Designing a nanobody against elongation factor 1-beta

Target, elongation factor 1-beta from Candidatus Aenigmatarchaeota archaeon (possibly one domain of it): MGQATVIVTYKITPEGLEVDIEKLKKALQKFKPQKLEIEPIAFGLNAIKMVKVLPEIEGEADKLAAEIEKLPGVQTVDIIEMTRGL

Starting nanobody, numbered sequentially along the chain: QVQLVESGGGLVQAGGSLRLACIASGRISRIVAIAWFRQAPGKEREFVAAIIMSDGKKYYGESVKGRFTISRDNAKNTVYLQMNRLKPEDTAVYFCAAEYDLDGSGDPDNWEIFWGQGTQVTVSS

The two are predicted to dock like this:
């Protein structure tokens, strides 16, 4: 039996219209997510939903959120769903 | 449908403040977001700020961050733009806009932008 995992869904919101959402999506690939999906917000603003499987270890989901926040053009990173993987 | 009426524009000295209001009427439950745009003479229309109805998240243009604040009053169906530390460069016609879900489906392909008539803001030095 391997390590227990969680499936975390992040909503990544850009700072504004000046942010190139496709470039941000490409930058997120370095985290090797299971899924990246562009979701319209309004007025040409988009968010990115990122699904990542992580070890079920205290603080791991928050650590990744903090790393994503360091990317240029990111306003917020919200955990919108977390379910246990098996 | 939805209609938007702006108010609060006027003449103010540099360093001063103004508060713009955008009053929405009609089928307001279908509004996805309210934004402010501005257009100075001889320039293209510029994004100023937006607020998303579903979660209240706010977005600002780079030239106004830290000086302008967007907010809403759901009881009055009104979105405000508080403009502080105004500069002559802020002189423009300010437009309220709504991104509107035409059929209520939530499908962005069916969203449309509705514009107010605009309100003049003039900042003297």
């Amino acid at each position: 039996m391997g390590q227990a995992t969680v499936i975390v869904t992040y909503k990544i919101t850009p700072e504004g219209l000046e942010v190139d959402i496709e470039k941000l999506k490409k930058a997120l690939q370095k985290f090797k997510p299971q899924k990246l999906e562009i979701e319209p917000i309004a007025f040409g603003l988009n968010a990115i939903k990122m699904v990542k499987v992580l070890p079920e270890i205290e603080g791991e989901a928050d650590k990744l959120a903090a790393e994503i926040e360091k990317l240029p053009g990111v306003q917020t990173v919200d955990i919108i769903e977390m379910t246990r993987g098996l | 449908q939805v209609q938007l009426v702006e108010s609060g524009g006027g003449l103010v000295q540099a360093g001063g403040s103004l508060r713009l209001a955008c009053i929405a009427s009609g089928r307001i439950s279908r509004i996805v977001a309210i934004a402010w745009f501005r257009q100075a003479p001889g320039k293209e229309r510029e994004f100023v700020a937006a607020i998303i109805m579903s979660d209240g998240k706010k977005y600002y243009g780079e030239s106004v961050k830290g000086r302008f604040t967007i907010s809403r009053d759901n009881a009055k169906n009104t979105v405000y733009l508080q403009m502080n530390r105004l500069k002559p460069e802020d002189t423009a016609v300010y437009f309220c806009a709504a991104e509107y879900d035409l059929d209520g489906s939530g499908d962005p392909d069916n969203w449309e932008i509705f514009w107010g008539q605009g309100t003049q803001v003039t900042v003297s030095s």

All structures and outcomes here come from computation, not from experiment.

In CDR2, Lys57 hydrogen-bonds to target Thr76 and forms a salt bridge with target Asp78, while Pro108 in CDR3 rests on target Pro40. Does binding get worse or better with Lys57Ser and Pro108Phe?

Prediction: Worse, most likely. Phe108 still meets target Pro40, but Ser57 has no lasting contact, and binder Lys65 loses its salt bridge to target Glu15. The lost polar contacts are the probable cost. The starting nanobody remains the parent, which changes only when a design improves on it.

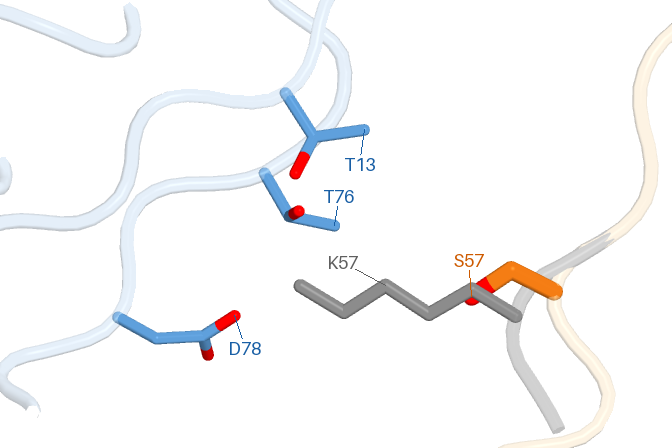
Lys57Ser near target Thr13, Thr76 and Asp78, with the old side chain gray, the new one orange and the target's residues blue. The close-ups each come from a single predicted structure, whose polar contacts are dashed; the description keeps to bonds found in a majority of the models.

Glu99 in CDR3 lies against target Ala42 and Phe43 and hydrogen-bonds to the Phe43 backbone. Ile113, in the same loop, also touches target Phe43. Statement: Glu99Tyr with Ile113Leu would impair recognition. True?

Prediction: True, recognition would be severely impaired. No reliable bound arrangement emerges, so contacts cannot explain the result.

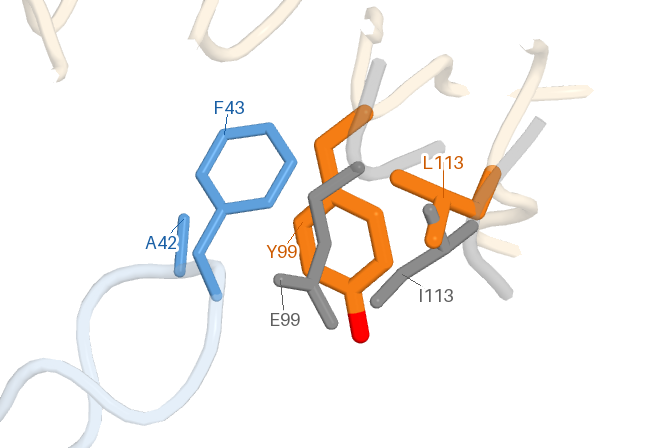
Glu99Tyr and Ile113Leu beside target Ala42 and Phe43.

Tyr59 in CDR2 sits against target Thr13 and Leu45. True or false: Tyr59Trp makes the nanobody a weaker binder.

Prediction: False, it is expected to bind more strongly. Trp59 covers target Gly16, Leu17, Ala42 and Leu45, and binder Lys57 gains contact with target Thr13. The larger ring probably buries more nonpolar surface, outweighing the lost salt bridge between binder Lys65 and target Glu15. This design becomes the parent.

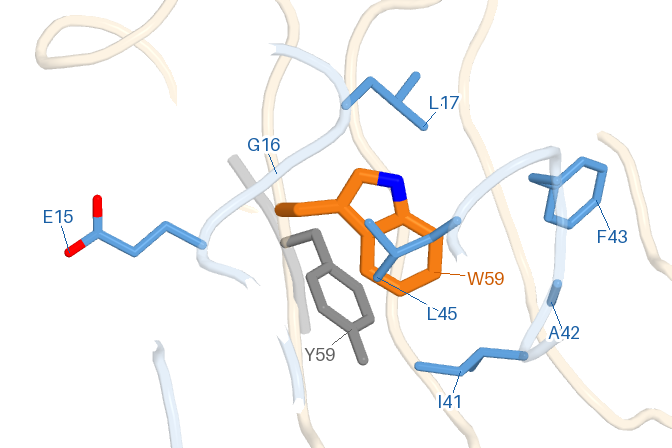
Tyr59Trp among target Gly16, Leu17, Ala42 and Leu45.

Pro108 in CDR3 leans on target Pro40. Is binding worse or better with Pro108Gln?

Prediction: Most likely neither. Gln108 keeps the contact and adds a hydrogen bond to the backbone of target Pro40, which may only repay the cost of ordering a flexible side chain. The parent keeps its proline.

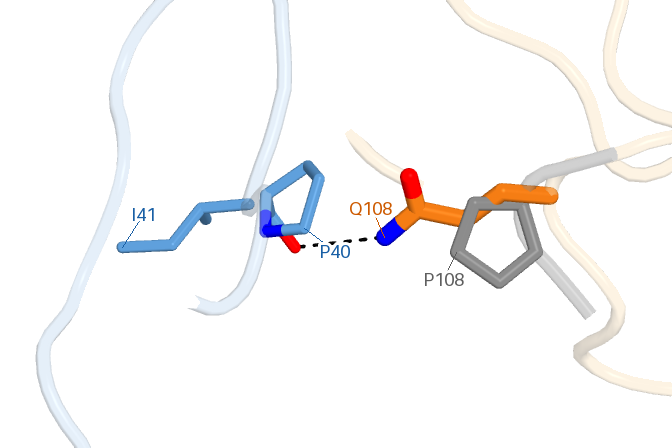
Pro108Gln beside target Pro40 and Ile41.

Ile34 in CDR1 only grazes target Phe43. Statement: Ile34Asp would impair recognition. True?

Prediction: True, recognition would suffer. Asp34 is just as peripheral, but binder Trp59 trades target Ala42 for Thr13 and Ile41. Position 34 probably faces the nanobody's core, where a charge could disturb the binding surface indirectly.

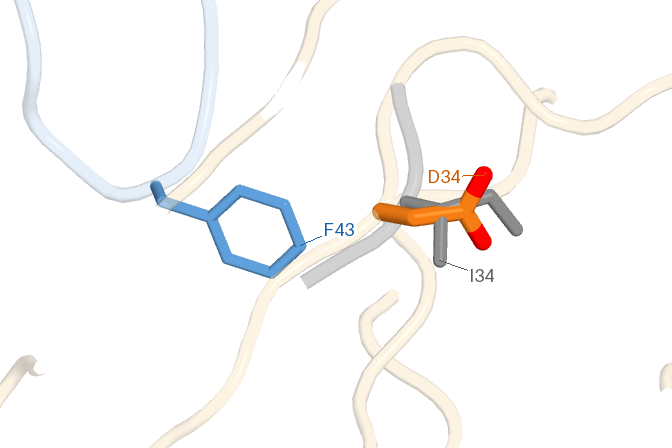
Ile34Asp near target Phe43.

In CDR3, Glu99 touches target Ala42 and Phe43 and bonds to the latter's backbone, while Pro108 meets target Pro40. True or false: Glu99Ser with Pro108Met weakens binding.

Prediction: True, modelled binding is much weaker. Met108 still reaches target Pro40. Ser99 touches target Phe43 but loses Ala42 and the hydrogen bond, probably because it is too short, though the two mutations are not tested separately.

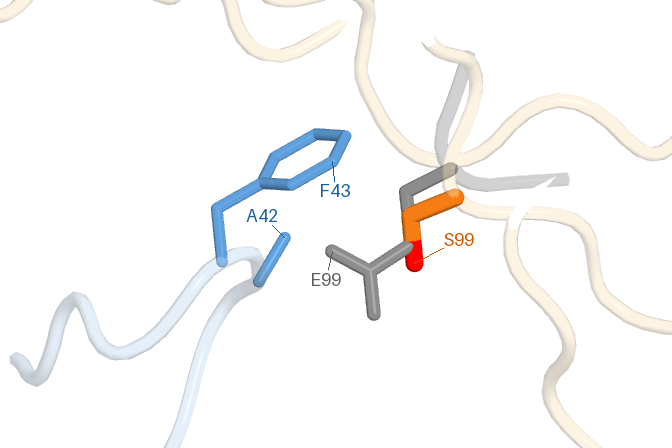
Glu99Ser beside target Ala42 and Phe43.

In CDR2, Ala50 brushes target Phe43, and the backbone of Lys58 hydrogen-bonds to target Gln75. Does binding get worse or better with Ala50Asp and Lys58Ser?

Prediction: Worse, most likely. Ser58 keeps the backbone bond. Asp50 lightly touches target Ala42 and Phe43, and binder Trp59 shifts off target Gly16 and Ala42. A carboxylate beside this nonpolar patch is the likelier cause.

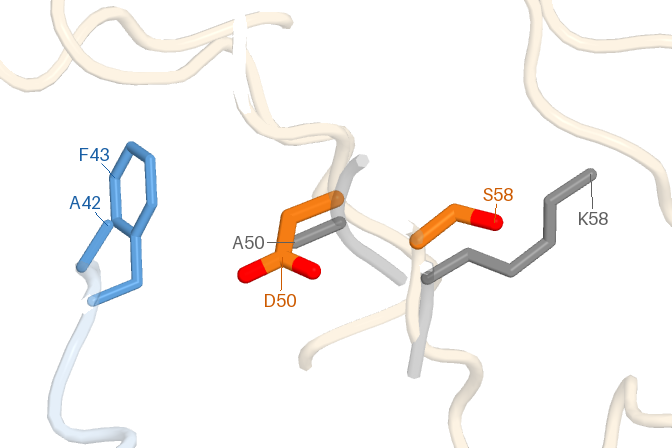
Lys58Ser and Ala50Asp with target Ala42 and Phe43.

Trp59 in CDR2 spans target Gly16, Leu17, Ala42 and Leu45, whereas Trp111 in CDR3 hardly reaches target Ile41. Statement: Trp59Leu with Trp111Tyr would impair recognition. True?

Prediction: True, and by a wide margin. Leu59 retains only target Leu45, Tyr111 finds no stable partner, and binder Glu62 and Lys65 both lose target Glu18. Leucine seems too small to replace the indole ring.

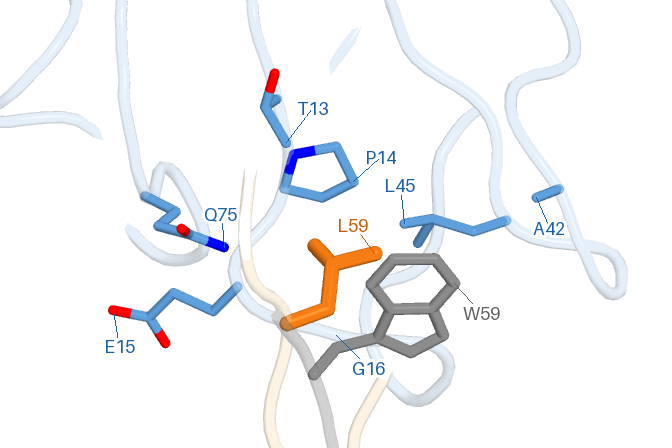
Trp59Leu near target Gly16, Ala42 and Leu45.

Glu99 in CDR3 rests on target Ala42 and Phe43, with its hydrogen bond to the Phe43 backbone. True or false: Glu99Lys alone makes a weaker binder.

Prediction: True, it is expected to be far weaker. Lys99 touches both target residues but lacks the hydrogen bond, and binder Ile113 loses target Phe43. This suggests that the site needs an acceptor for a backbone NH, which lysine's side chain cannot supply.

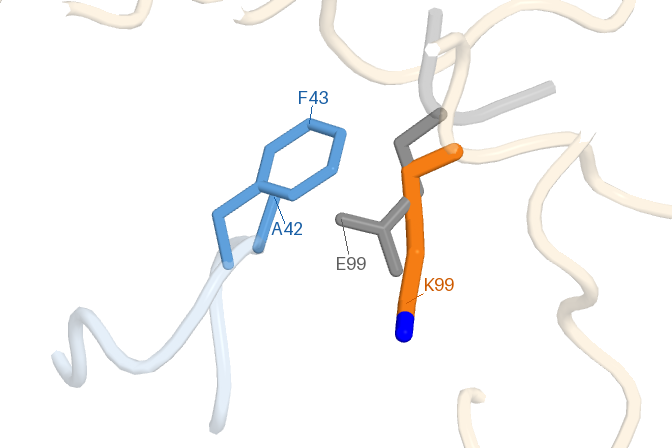
Glu99Lys beside target Ala42 and Phe43.

Val32 in CDR1 skims target Ile41 and Ala42, and Trp111 in CDR3 just reaches target Ile41. Is binding worse or better with Val32Ile and Trp111Arg?

Prediction: Better, most likely. Ile32 stays marginal, while Arg111 hydrogen-bonds to the backbone of target Ile41. A long donor reaching the strand's backbone plausibly explains the gain, although neither mutation is isolated. Both pass into the parent.

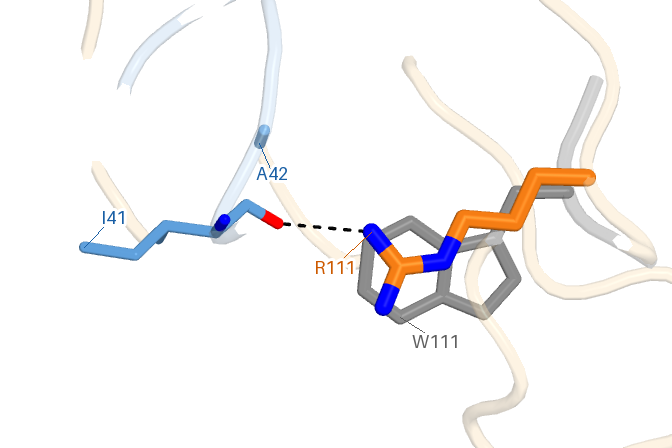
Trp111Arg near target Ile41 and Ala42.

In CDR2, Ile52 presses on target Ile41, and Lys58 bonds through its backbone to target Gln75. Statement: Ile52Val with Lys58Ser would impair recognition. True?

Prediction: Not true; recognition would improve. Val52 only grazes target Ile41 and Ser58 keeps the same bond, so the contacts do not explain the gain. Both mutations are carried forward. Serine's success here adds to the suspicion that Ala50Asp caused the earlier loss.

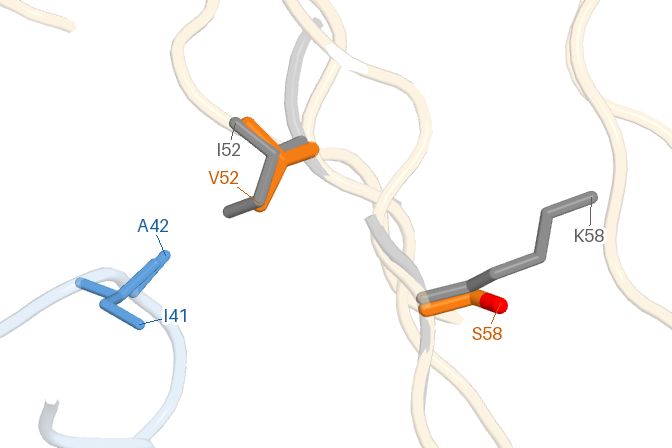
Lys58Ser and Ile52Val with target Ile41 and Ala42.

Trp59 in CDR2 covers target Gly16, Leu17, Ala42 and Leu45, and Ala97 in CDR3 touches target Phe43. True or false: Trp59Arg with Ala97Leu weakens binding.

Prediction: True, computed binding falls sharply. The complex is too uncertain for contacts to be read. A charge on the nonpolar patch or crowding around target Phe43 could each contribute.

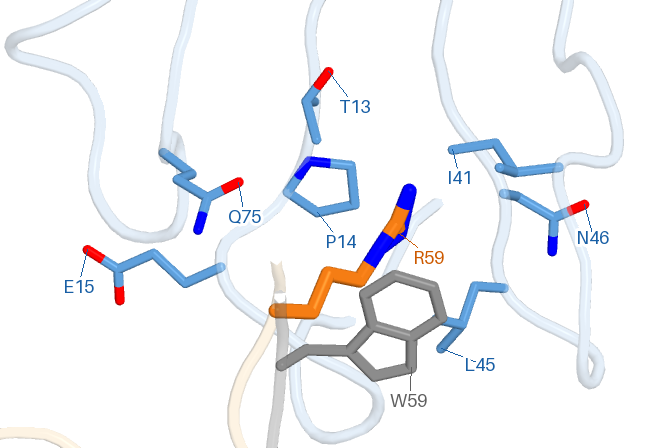
Trp59Arg near target Thr13, Glu15, Ile41 and Leu45.

Val52 in CDR2 lightly contacts target Ile41, and Ala97 in CDR3 adjoins target Phe43. Does binding get worse or better with Val52Lys and Ala97Leu?

Prediction: Much worse, most likely. Lys52 lies against target Ile41 but brings its positive charge near target Lys11. Leu97 still meets target Phe43, while binder Trp59 loses target Gly16. Repulsion, added bulk or both may be responsible.

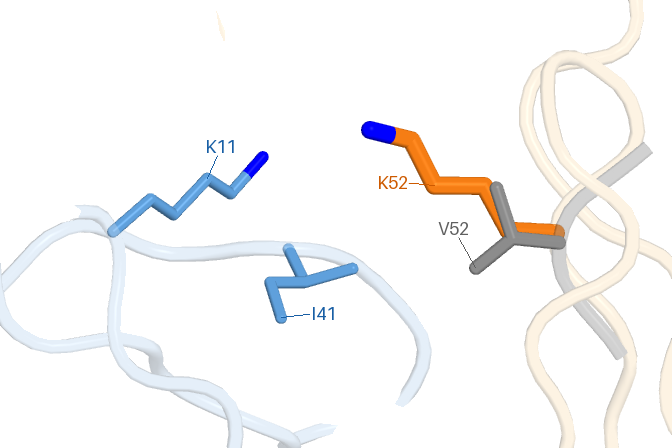
Val52Lys near target Lys11 and Ile41.

Ala35 in CDR1 sits against target Phe43. Statement: Ala35Val would impair recognition. True?

Prediction: True, recognition would be greatly impaired. Val35 touches target Phe43, but binder Phe37 and Ala97 no longer do. The two extra methyl groups probably keep the ring from settling into its pocket.

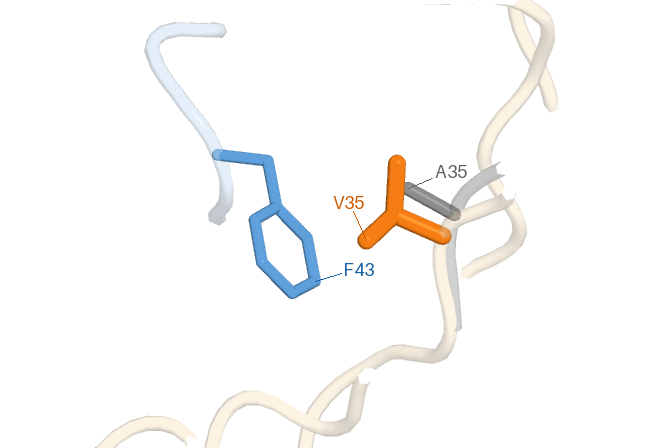
Ala35Val beside target Phe43.

Ile32 in CDR1 brushes target Ile41 and Ala42, while Trp59 in CDR2 lies across target Gly16, Leu17, Ala42 and Leu45. True or false: restoring the starting residues with Ile32Val and Trp59Tyr makes a weaker binder.

Prediction: True, it is modelled as much weaker. Val32 remains marginal, and Tyr59 returns to target Thr13 and Leu45. Binder Lys65 regains its salt bridge to target Glu15, but that apparently cannot replace tryptophan's broader coverage.

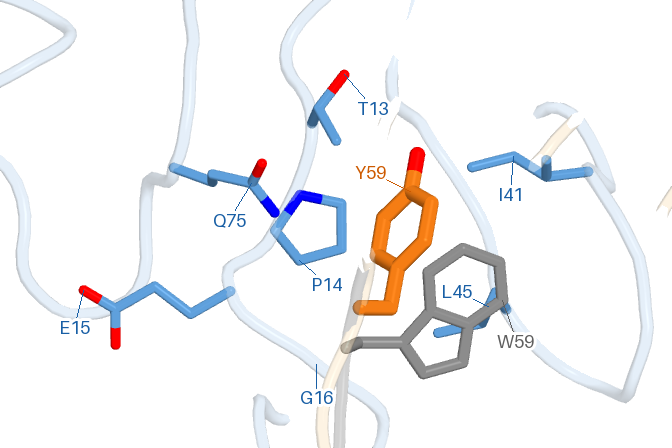
Trp59Tyr near target Thr13, Gly16 and Leu45.

Ala97 and Ile113 in CDR3 both contact target Phe43. Is binding worse or better with Ala97Val and Ile113Tyr?

Prediction: Most likely neither. Both new side chains still meet target Phe43, so this side of the pocket seems more accommodating than position 35, though opposing effects could cancel. The parent is unchanged.

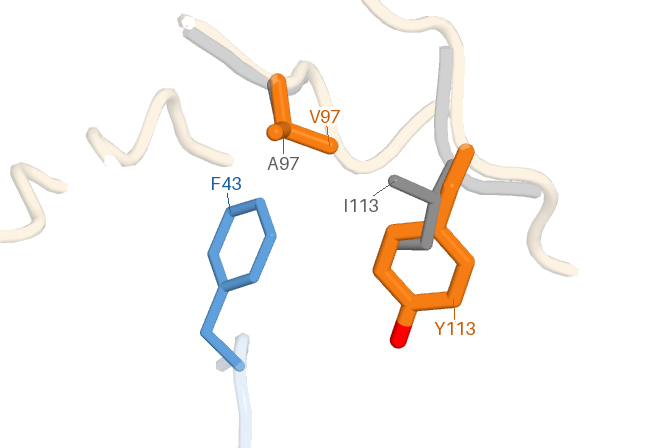
Ala97Val and Ile113Tyr around target Phe43.

Ser58 in CDR2 bonds through its backbone to target Gln75. Glu99 in CDR3 touches target Ala42 and Phe43 and bonds to the Phe43 backbone. Statement: Ser58Tyr with Glu99Met would impair recognition. True?

Prediction: True, and heavily so. Tyr58 keeps its bond, Met99 keeps the packing without the hydrogen bond, and binder Pro108 leaves target Pro40. This again suggests that position 99 needs an acceptor, although Tyr58 may share the blame.

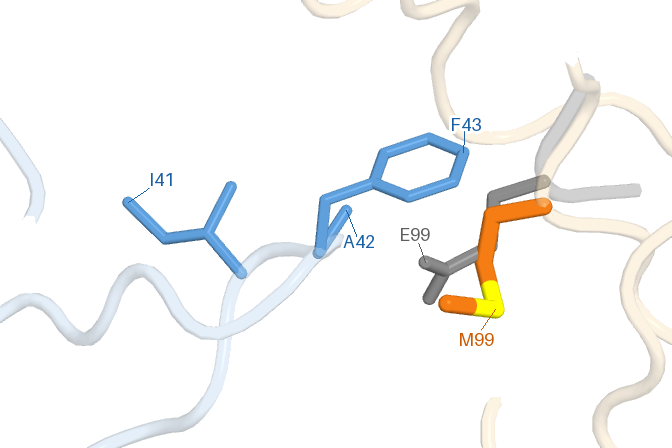
Glu99Met beside target Ile41, Ala42 and Phe43.

In CDR2, Val52 skims target Ile41, and Ser58 has its backbone bond to target Gln75. True or false: Val52Met with Ser58Tyr weakens binding.

Prediction: True, expected binding is far weaker. Met52 makes fuller contact with target Ile41 and Tyr58 keeps the bond, so the contacts leave the loss unexplained. Extra bulk may be unwelcome at one or both positions.

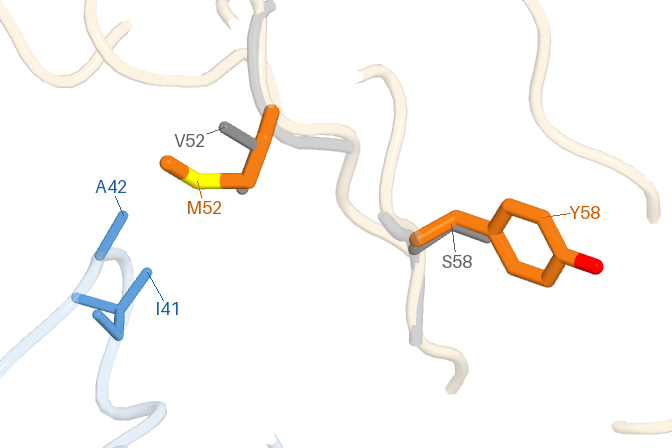
Ser58Tyr and Val52Met with target Ile41 and Ala42.

The best design carries Val32Ile, Ile52Val, Lys58Ser, Tyr59Trp and Trp111Arg. It is predicted to bind far better than the start, with a confidently modelled interface.

Its sequence: QVQLVESGGGLVQAGGSLRLACIASGRISRIIAIAWFRQAPGKEREFVAAIVMSDGKSWYGESVKGRFTISRDNAKNTVYLQMNRLKPEDTAVYFCAAEYDLDGSGDPDNREIFWGQGTQVTVSS

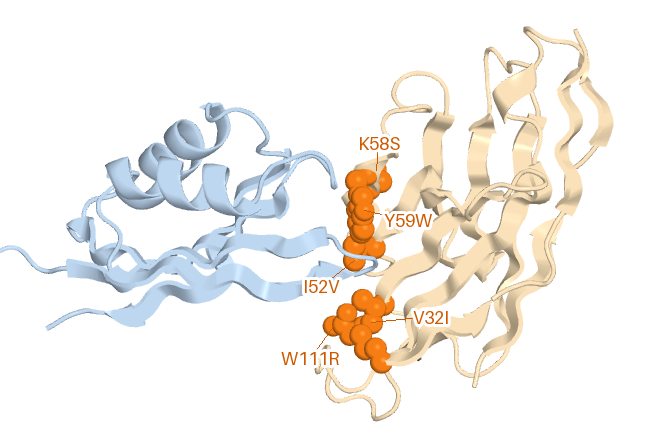
The final complex, with the target pale blue, the binder pale orange and the side chains that differ from the start as orange spheres.

What does this target want from a binder? The predictions favor a snug pocket for target Phe43, lined by binder Ala33, Ala35, Phe37, Ala97 and Ile113. Position 35 does best small, while valine at 97 and tyrosine at 113 are tolerated together. They favor tryptophan at 59 to span target Gly16, Leu17, Ala42 and Leu45. They also favor side chains that reach the target's backbone, with binder Glu99 bonding to target Phe43 and, less certainly, Arg111 to target Ile41.

In CDR2, the favored combination keeps Lys57 paired with target Asp78 and has compact residues at 52 and 58, the latter bonding to target Gln75 through its backbone. The predictions argue against replacing binder Glu99 or Trp59, enlarging Ala35 or putting aspartate at 34. On the weaker evidence of paired mutations, they also discourage aspartate at 50, lysine or methionine at 52, tyrosine at 58 and leucine at 97.